Antibody Fv variants against a winged helix DNA-binding protein

The target is a winged helix DNA-binding domain-containing protein from Hyphomicrobiales, and the sequence used here may be one domain of it. The site spans parts of its helices, its strands and a connecting loop.

Target sequence: MTSEKVPPSMSQTALSDKALSILTFAAYHSLVSGETVTRVVLDDGKGHKADSQGVSEMEEAGLLSPDGERGTLTDKGEDALGKVIEAIRSAAR

Starting Fv: VH: QVQLVQSGAEVKKPGASVKVSCKASGYTDTSNSIHWVRQAPGQGLEWMGYINLKNGKAKYNEKFRGKATMTSDTSASTAYMELSSLRSDDTAVYYCARGKNNDVGFQYWGQGTTVTVSS VL: DIVMTQSPSTLSASVGDRVTITCKASQDVFMYVAWYQQKPGKAPKLLISDANKLQSGVPSRFSGSGSGTEFTLTISSLQPDDFATYFCQQDKTTIQTFGQGTKLEIK

The predicted pose of the binder on its target:
Amino acid sequence: MTSEKVPPSMSQTALSDKALSILTFAAYHSLVSGETVTRVVLDDGKGHKADSQGVSEMEEAGLLSPDGERGTLTDKGEDALGKVIEAIRSAAR
Amino acid sequence: QVQLVQSGAEVKKPGASVKVSCKASGYTDTSNSIHWVRQAPGQGLEWMGYINLKNGKAKYNEKFRGKATMTSDTSASTAYMELSSLRSDDTAVYYCARGKNNDVGFQYWGQGTTVTVSS
Amino acid sequence: DIVMTQSPSTLSASVGDRVTITCKASQDVFMYVAWYQQKPGKAPKLLISDANKLQSGVPSRFSGSGSGTEFTLTISSLQPDDFATYFCQQDKTTIQTFGQGTKLEIK
């Protein structure tokens, strides 16, 4: 019997769907604008509100600087947004 | 007290280059980014791009890609913008500017650097 | 690029007048608009952030309103110190843009 040692997983923090929805919303607005956004709306007061756990995950991952109902993507967040947009474009080719 | 102090006025001939500096000082809750804004004589404001002082990453208005090169010296809290292959229509005042995190707009501005390109 | 179009380009008014300057965005910018005052030979001064947030030290006669694509800067009672050029700016997108400016002249 040979048993291979399973190395510890070097997990990247996986974002929940709640956090991914914030990046997706930013991607939506970037495509509509025709260029990337830096600002995001977290609560529009009209029923569109980012989940607070998703916001916390984005902040802890260094992707977002939230401020109440609004937020600003960090440089790392802008890079992640660019990758999301490129993935969307790739999938639709 | 947050201050942005820019290098002095420059007079250049066409084809030359110029490097403008912007030293940031003071304790602050500001973003790490220094933005560059130009204003040609009698004209409006035009955003050129920014550089992040902490990591040196720059983003450019596509209009100025190839004309402007933004660099930084993190230890000196100084941003630089070099303009290459100067033409007479590069004559302008060049401002550096800095905002607070999450606030729209630039709370802090340098005094401006006048670059004059003439034969 | 999101185009910010100001109107009017030049405005003449008397001390005490109510003055309104309009800025239209070519696309929805939500509330991500700032307003600046600039006097000759000086750097711009931030007046309004987030469409309607008055900055510290700015007189209360200045106010901003709007969201989406239409924004206004209002001076409720014009003073001699208010002679200047005014600019709007959007920073929703990575590439930021300014309006072309409105020159306010005091009669």

Everything said here about binding, structures and outcomes alike, comes from computational prediction and not from measurement. Numbering runs sequentially along each chain, without an antibody scheme.

In the starting model, the light chain faces target H29 and S33, the loop from E35 to T38, and the strand residues R39, V41 and R70. Heavy-chain CDR-H3 also reaches the strands, while CDR-H2 meets an acidic helix carrying target D75, E78 and D79. Each candidate is made from and compared with the baseline, the best design so far.

Candidate 1 is heavy-chain N102Y + light-chain D50Q + light-chain D91Q, and the predicted effect is strongly negative. In the baseline, the asparagine hydrogen-bonds to target S65 and T72, and the two aspartates form salt bridges with target R70 and R39. Neutral glutamines cannot keep those charge pairs. The variant has no reliable placement on the target, however, and no one edit can be blamed.

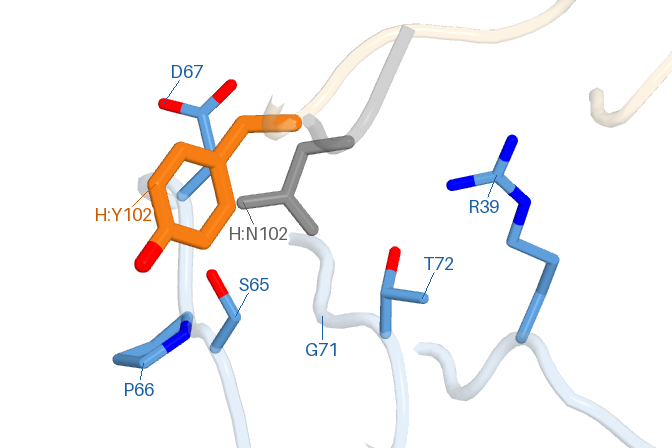
Heavy-chain N102Y is laid onto the baseline pose, with the old side chain gray, the new one orange, and target residues including S65, D67 and T72 blue. Dashes in these pictures mark polar contacts in a single prediction; only those that persist from model to model count as bonds in the text.

Candidate 2, light-chain D50P + T94A + I95T, is predicted to be very harmful. It removes the charge that pairs with target R70, a hydroxyl that bonds to target T36, and the isoleucine resting against target E35. Its binding mode is too uncertain to show which loss matters.

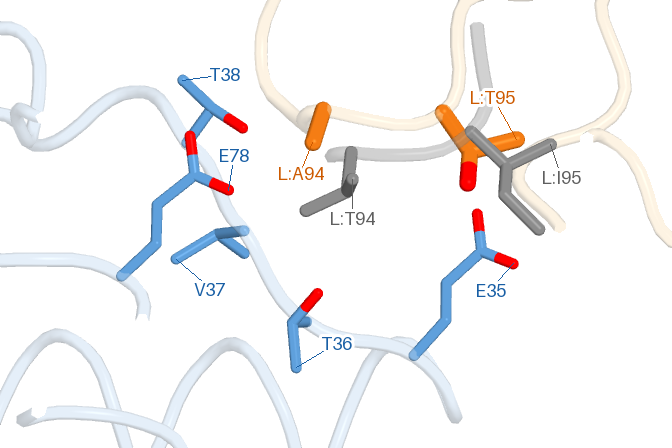
Light-chain T94A + I95T is laid onto the baseline pose beside target E35 to T38.

Candidate 3 carries heavy-chain N102M, which is predicted to be harmless, with no gain. This CDR-H3 residue keeps its backbone hydrogen bond to target R39, and trades hydrogen bonds to target S65 and T72 for packing against them. Packing seems able to stand in for those polar bonds.

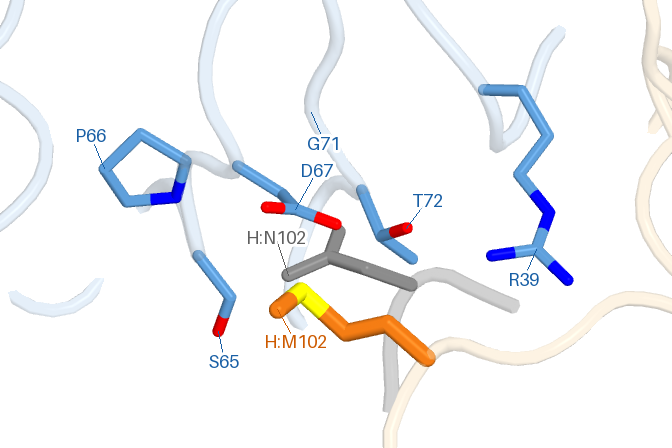
Heavy-chain N102M is shown with target R39, S65, D67 and T72.

For candidate 4, light-chain F30T, the predicted effect is strongly negative. The CDR-L1 phenylalanine lies against target H29 and V41, and with threonine there the complex cannot be modelled with confidence. A short, polar side chain probably cannot cover the surface that the ring covers.

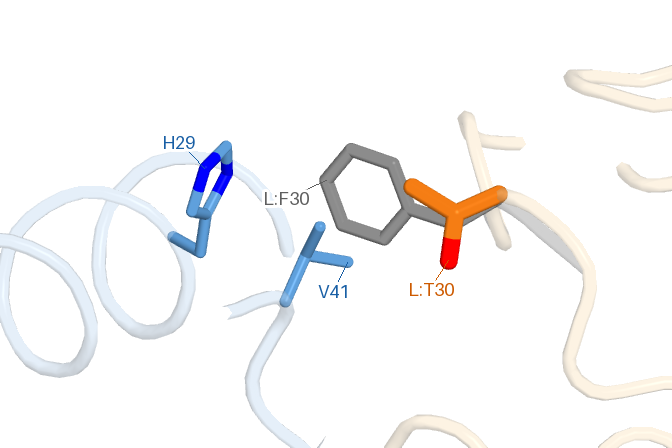
Light-chain F30T is laid onto the baseline pose next to target H29 and V41.

Candidate 5, light-chain K92F, is predicted to be helpful and becomes the baseline. This CDR-L3 position keeps its backbone pairing with target T38 and R39 and its contact with target V37. The lysine's hydrogen bond to target S33 goes, as does one from light-chain Q27 to that residue's backbone, but the ring adds packing against target H29 and R39. Covering this patch appears to be worth more than those bonds.

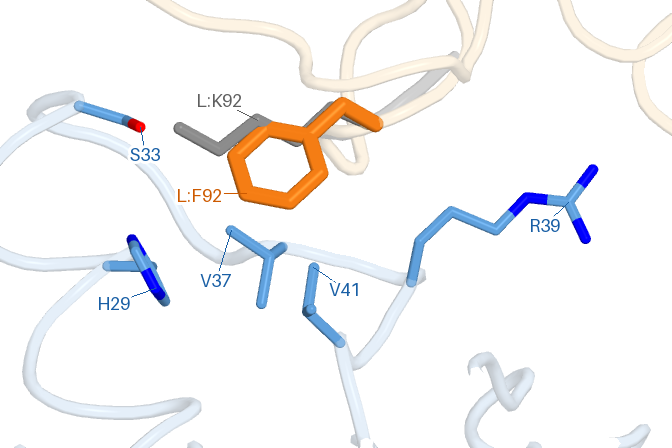
Light-chain K92F is shown among target H29, S33, V37 and R39.

Candidate 6 makes the edit light-chain Y32F. The predicted effect is strongly positive, and the edit is carried forward. Without its hydroxyl, this CDR-L1 ring gives up a hydrogen bond to the backbone of target V40, stays against target R39 and R70, and picks up target V41. A buried hydroxyl must shed water, so its bond may not have repaid that cost, or the plain ring may simply fit better.

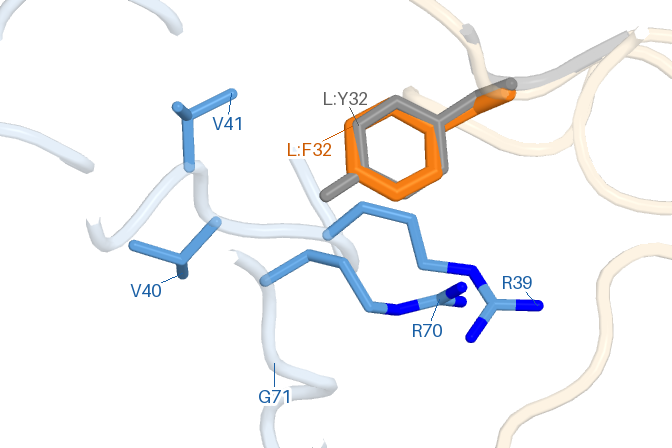
Light-chain Y32F is shown with target R39, V40, V41 and R70.

In candidate 7, heavy-chain S33K has a neutral predicted effect and is not kept. The CDR-H1 serine has no lasting contact, whereas lysine forms salt bridges with target D75 and E78. Heavy-chain N52 meanwhile stops packing against target D75. Exposed salt bridges compete with water, which may be why they add so little.

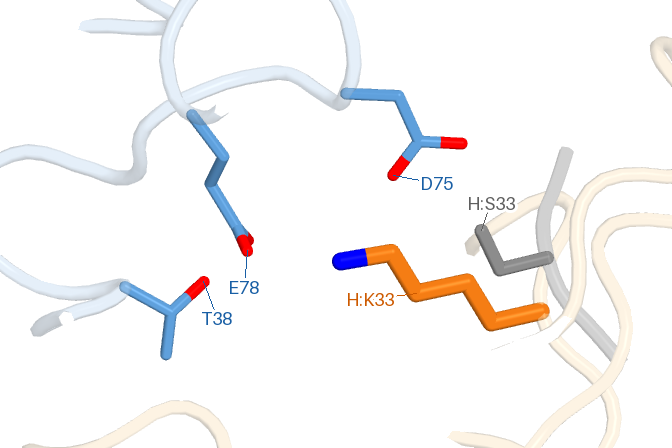
Heavy-chain S33K is shown near target T38, D75 and E78.

Candidate 8, light-chain I95V, is predicted to be harmless but no better. The smaller CDR-L3 side chain still rests on target E35, though the backbone hydrogen bond to it is lost, along with one between heavy-chain Y50 and target D75. Neither bond seems essential.

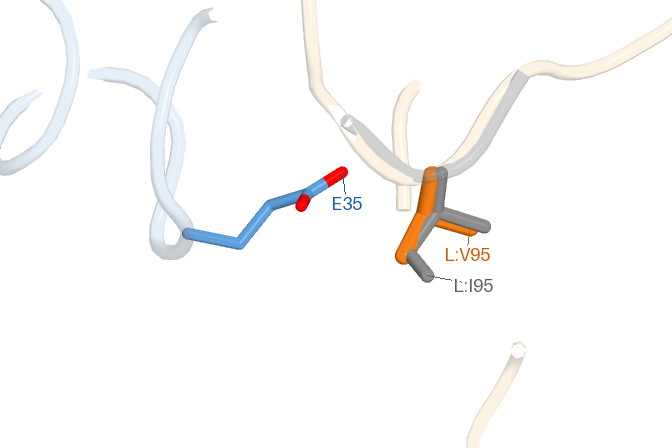
Light-chain I95V is shown beside target E35.

Candidate 9 combines light-chain T93V + T94R + I95V, for a neutral predicted effect. Light-chain V93 spreads its packing from target E35 to T36 and V37, while light-chain V95 only grazes target E35. The arginine replaces threonine's side-chain hydrogen bonds with a salt bridge to target E78 and keeps the backbone pairing with target T36. Gains and losses may cancel.

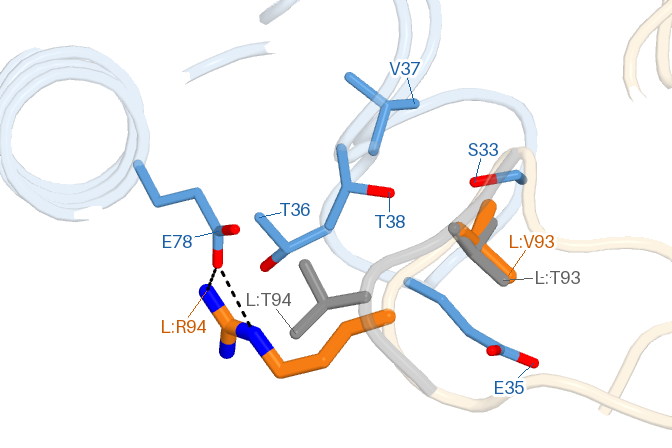
Light-chain T93V + T94R is shown with target E35 to T38 and E78.

Candidate 10, light-chain D50T, is predicted to be harmful. Threonine at this CDR-L2 position touches target R70 but cannot form the aspartate's salt bridge. Since this is the only edit, the negative charge is the likely missing ingredient.

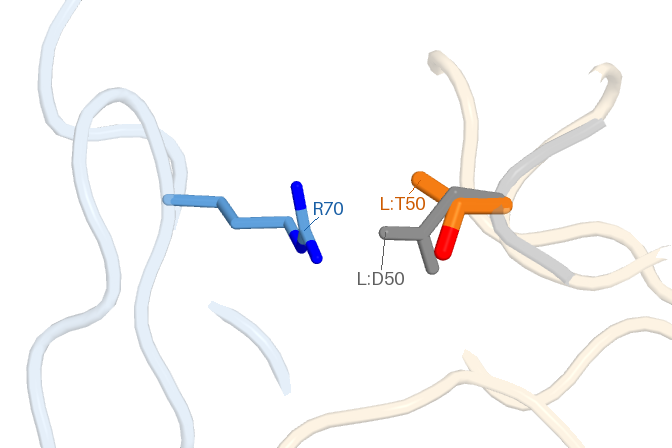
Light-chain D50T is shown beside target R70.

With light-chain I95R, candidate 11 is predicted to be neither helpful nor harmful. A salt bridge to target E35 replaces packing and a backbone hydrogen bond to the same residue. Together with the valine result, this suggests a permissive position.

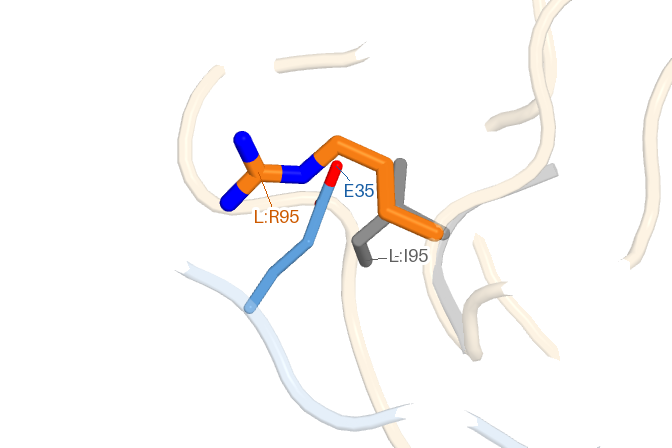
Light-chain I95R is shown beside target E35.

Candidate 12 is heavy-chain N102H, and its predicted effect is neutral. Histidine retains the backbone hydrogen bonds to target R39 and R70 and the contact with target D67, and leans on target S65 instead of bonding to it. As with methionine, the preserved backbone bonding may explain the tolerance.

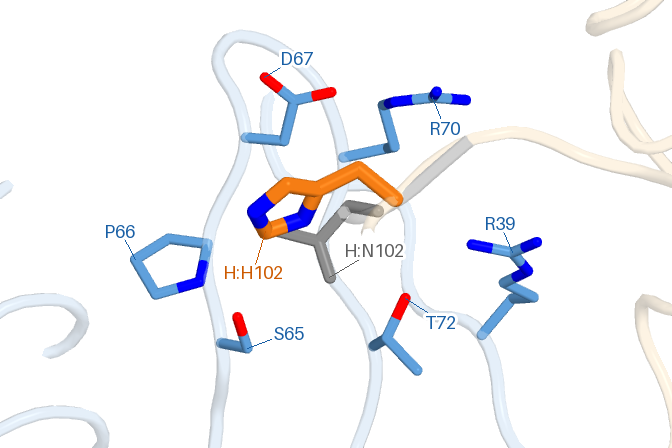
Heavy-chain N102H is shown with target R39, S65, D67 and R70.

Candidate 13, heavy-chain D103R + light-chain T93V + light-chain I95P, is predicted to be very harmful. In CDR-H3, an acid near target D67 becomes a base near target R70, exchanging one like-charge pairing for another, and heavy-chain N102 loses its backbone bond to target R39. The valine adds contact with target V37, but proline, which has no backbone NH, loses the bond and most contact with target E35. Repulsion or a distorted loop could each contribute.

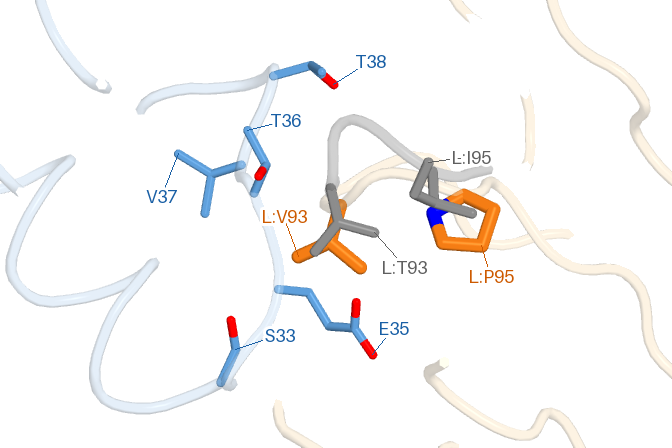
Light-chain T93V + I95P is shown with target S33 and E35 to T38.

For candidate 14, heavy-chain D103A + light-chain F30S + light-chain D91W, the predicted effect is strongly negative. Alanine keeps the backbone bond to target R39. Serine leaves target H29 and scarcely reaches target V41, and tryptophan lies against target R39 where there was a salt bridge. The loss of the phenylalanine echoes candidate 4, though its share cannot be separated from the others.

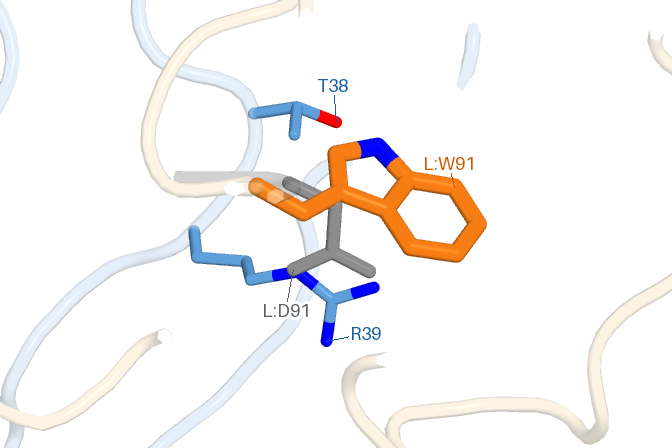
Light-chain D91W is shown with target T38 and R39.

Candidate 15 takes light-chain T93V alone, and it is predicted to be harmless, leaving the baseline unchanged. Valine contacts target V37 as well as E35, and light-chain D91 and F92 gain backbone bonds to target T38, all without net benefit. This points to the other edits, or the combination, as the trouble in candidate 13.

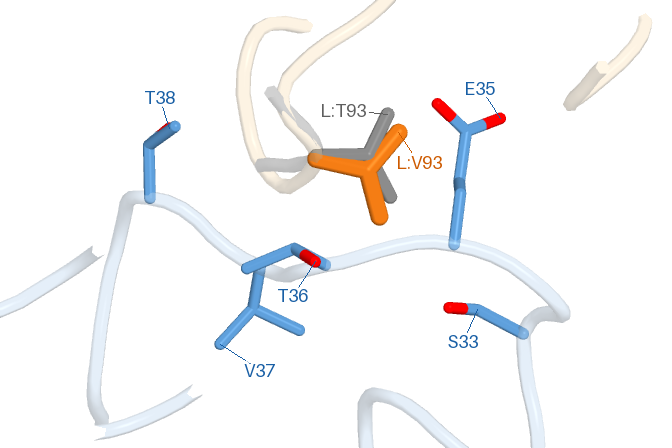
Light-chain T93V is shown with target S33 and E35 to T38.

Candidate 16, light-chain F30P + F32Y + D50S, has a strongly negative predicted effect. Proline touches target V41 but not H29, tyrosine trades target V41 for its old bond to the V40 backbone, and serine loses hold of target R70. Several heavy-chain contacts with the acidic helix also go. The result agrees with the earlier single edits at all three positions.

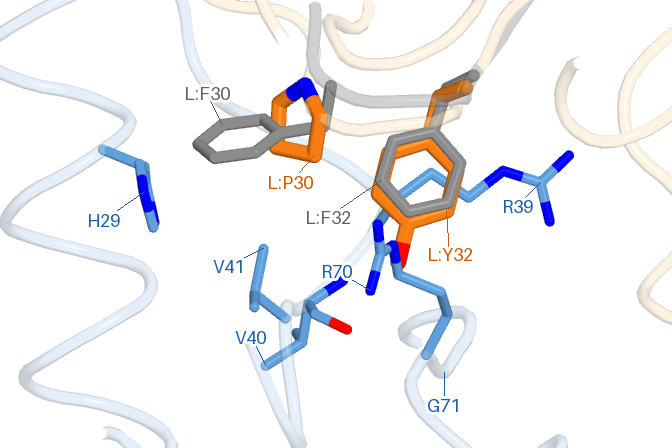
Light-chain F30P + F32Y is shown with target H29, R39, V40, V41 and R70.

Candidate 17, heavy-chain S33K + N101G + D103Q, is predicted to be helpful, and all three edits enter the baseline. Lysine pairs with target E78, which heavy-chain K59 releases. Glutamine keeps the backbone bond to target R39 while removing a negative charge near target D67. Glycine, like the asparagine before it, has no stable contact, but may let CDR-H3 adjust. Nearby, heavy-chain N102 gains hydrogen bonds to target R70 and T72, and heavy-chain N32 gains one to target D75 as heavy-chain Y50 loses its own. The lysine alone was neutral, so the CDR-H3 edits probably contribute, with or without its help.

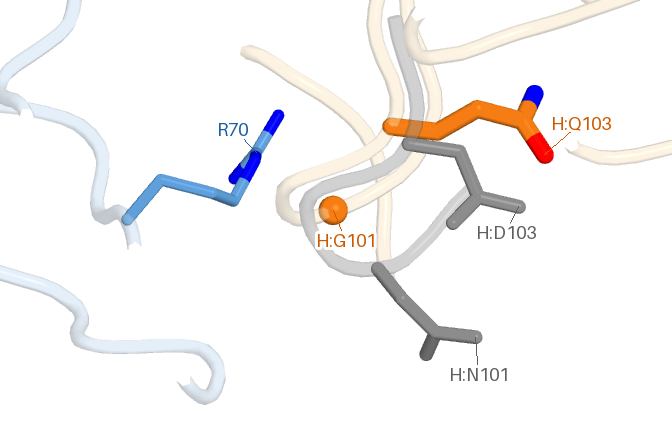
Heavy-chain N101G + D103Q is shown near target R70.

In candidate 18, heavy-chain V104D, the predicted effect is negative. The CDR-H3 valine only brushes target R39 and R70, while aspartate forms a salt bridge with target R39. Heavy-chain N102, however, loses its bond to that arginine and another to the backbone of target S65, and contacts on the acidic helix shift. The new charge may unsettle the loop more than the bridge repays.

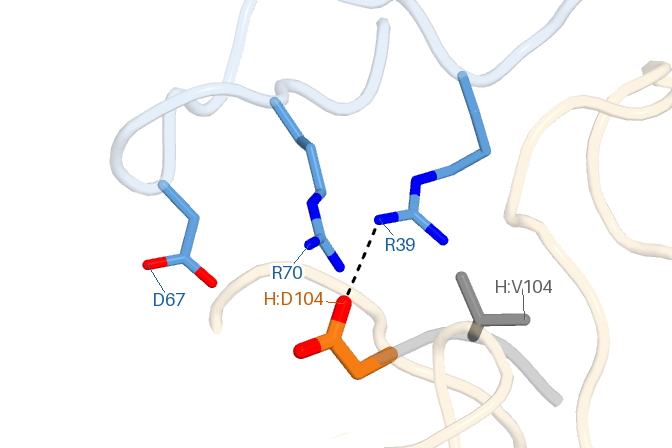
Heavy-chain V104D is shown with target R39, D67 and R70.

The best design overall is candidate 17, which carries light-chain Y32F + K92F and heavy-chain S33K + N101G + D103Q. Relative to the start, the predicted effect is strongly positive, and the interface is modelled with confidence.

Final Fv: VH: QVQLVQSGAEVKKPGASVKVSCKASGYTDTSNKIHWVRQAPGQGLEWMGYINLKNGKAKYNEKFRGKATMTSDTSASTAYMELSSLRSDDTAVYYCARGKGNQVGFQYWGQGTTVTVSS VL: DIVMTQSPSTLSASVGDRVTITCKASQDVFMFVAWYQQKPGKAPKLLISDANKLQSGVPSRFSGSGSGTEFTLTISSLQPDDFATYFCQQDFTTIQTFGQGTKLEIK

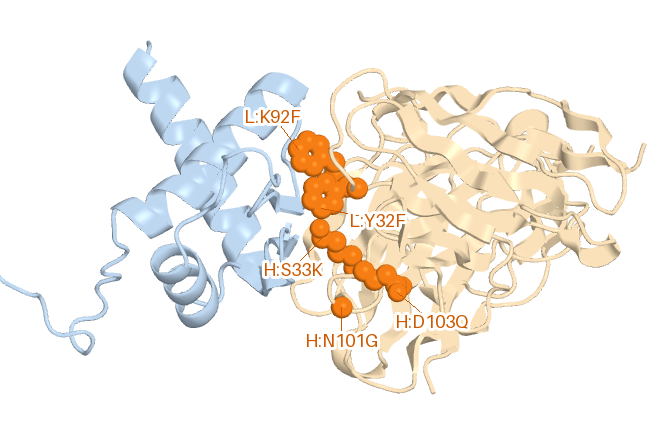
The final complex is shown with the target pale blue, the binder pale orange, and side chains that differ from the start as orange spheres.

The predictions favor a binder that covers target H29, V37, V41 and the sides of R39 and R70 with nonpolar rings. Phenylalanine is the best residue tried at light-chain 30, 32 and 92, even where it costs a hydrogen bond. They also favor an acid at light-chain 50, opposite target R70. Light-chain D91 pairs similarly with target R39 and seems worth keeping, though it is never edited alone.

Backbone hydrogen bonds from light-chain 92 and 94 and heavy-chain 102 and 103 hold the modelled CDR3 loops against target T36, T38 and R39. Side chains have some freedom here: heavy-chain 102 accepts asparagine, methionine or histidine, light-chain 93 threonine or valine, and light-chain 95 isoleucine, valine or arginine. Neutral glutamine at heavy-chain 103, near both target D67 and R70, is favored as part of a set with heavy-chain G101 and K33.

The predictions argue against a small residue at light-chain 30, tyrosine at light-chain 32, an uncharged light-chain 50 and aspartate at heavy-chain 104. Arginine at heavy-chain 103 and proline at light-chain 95 are suspect only from a combined edit. No single edit that adds a salt bridge improves predicted binding, so the better prospect is to keep the charge pairs with the target's arginines and fit aromatic packing around them.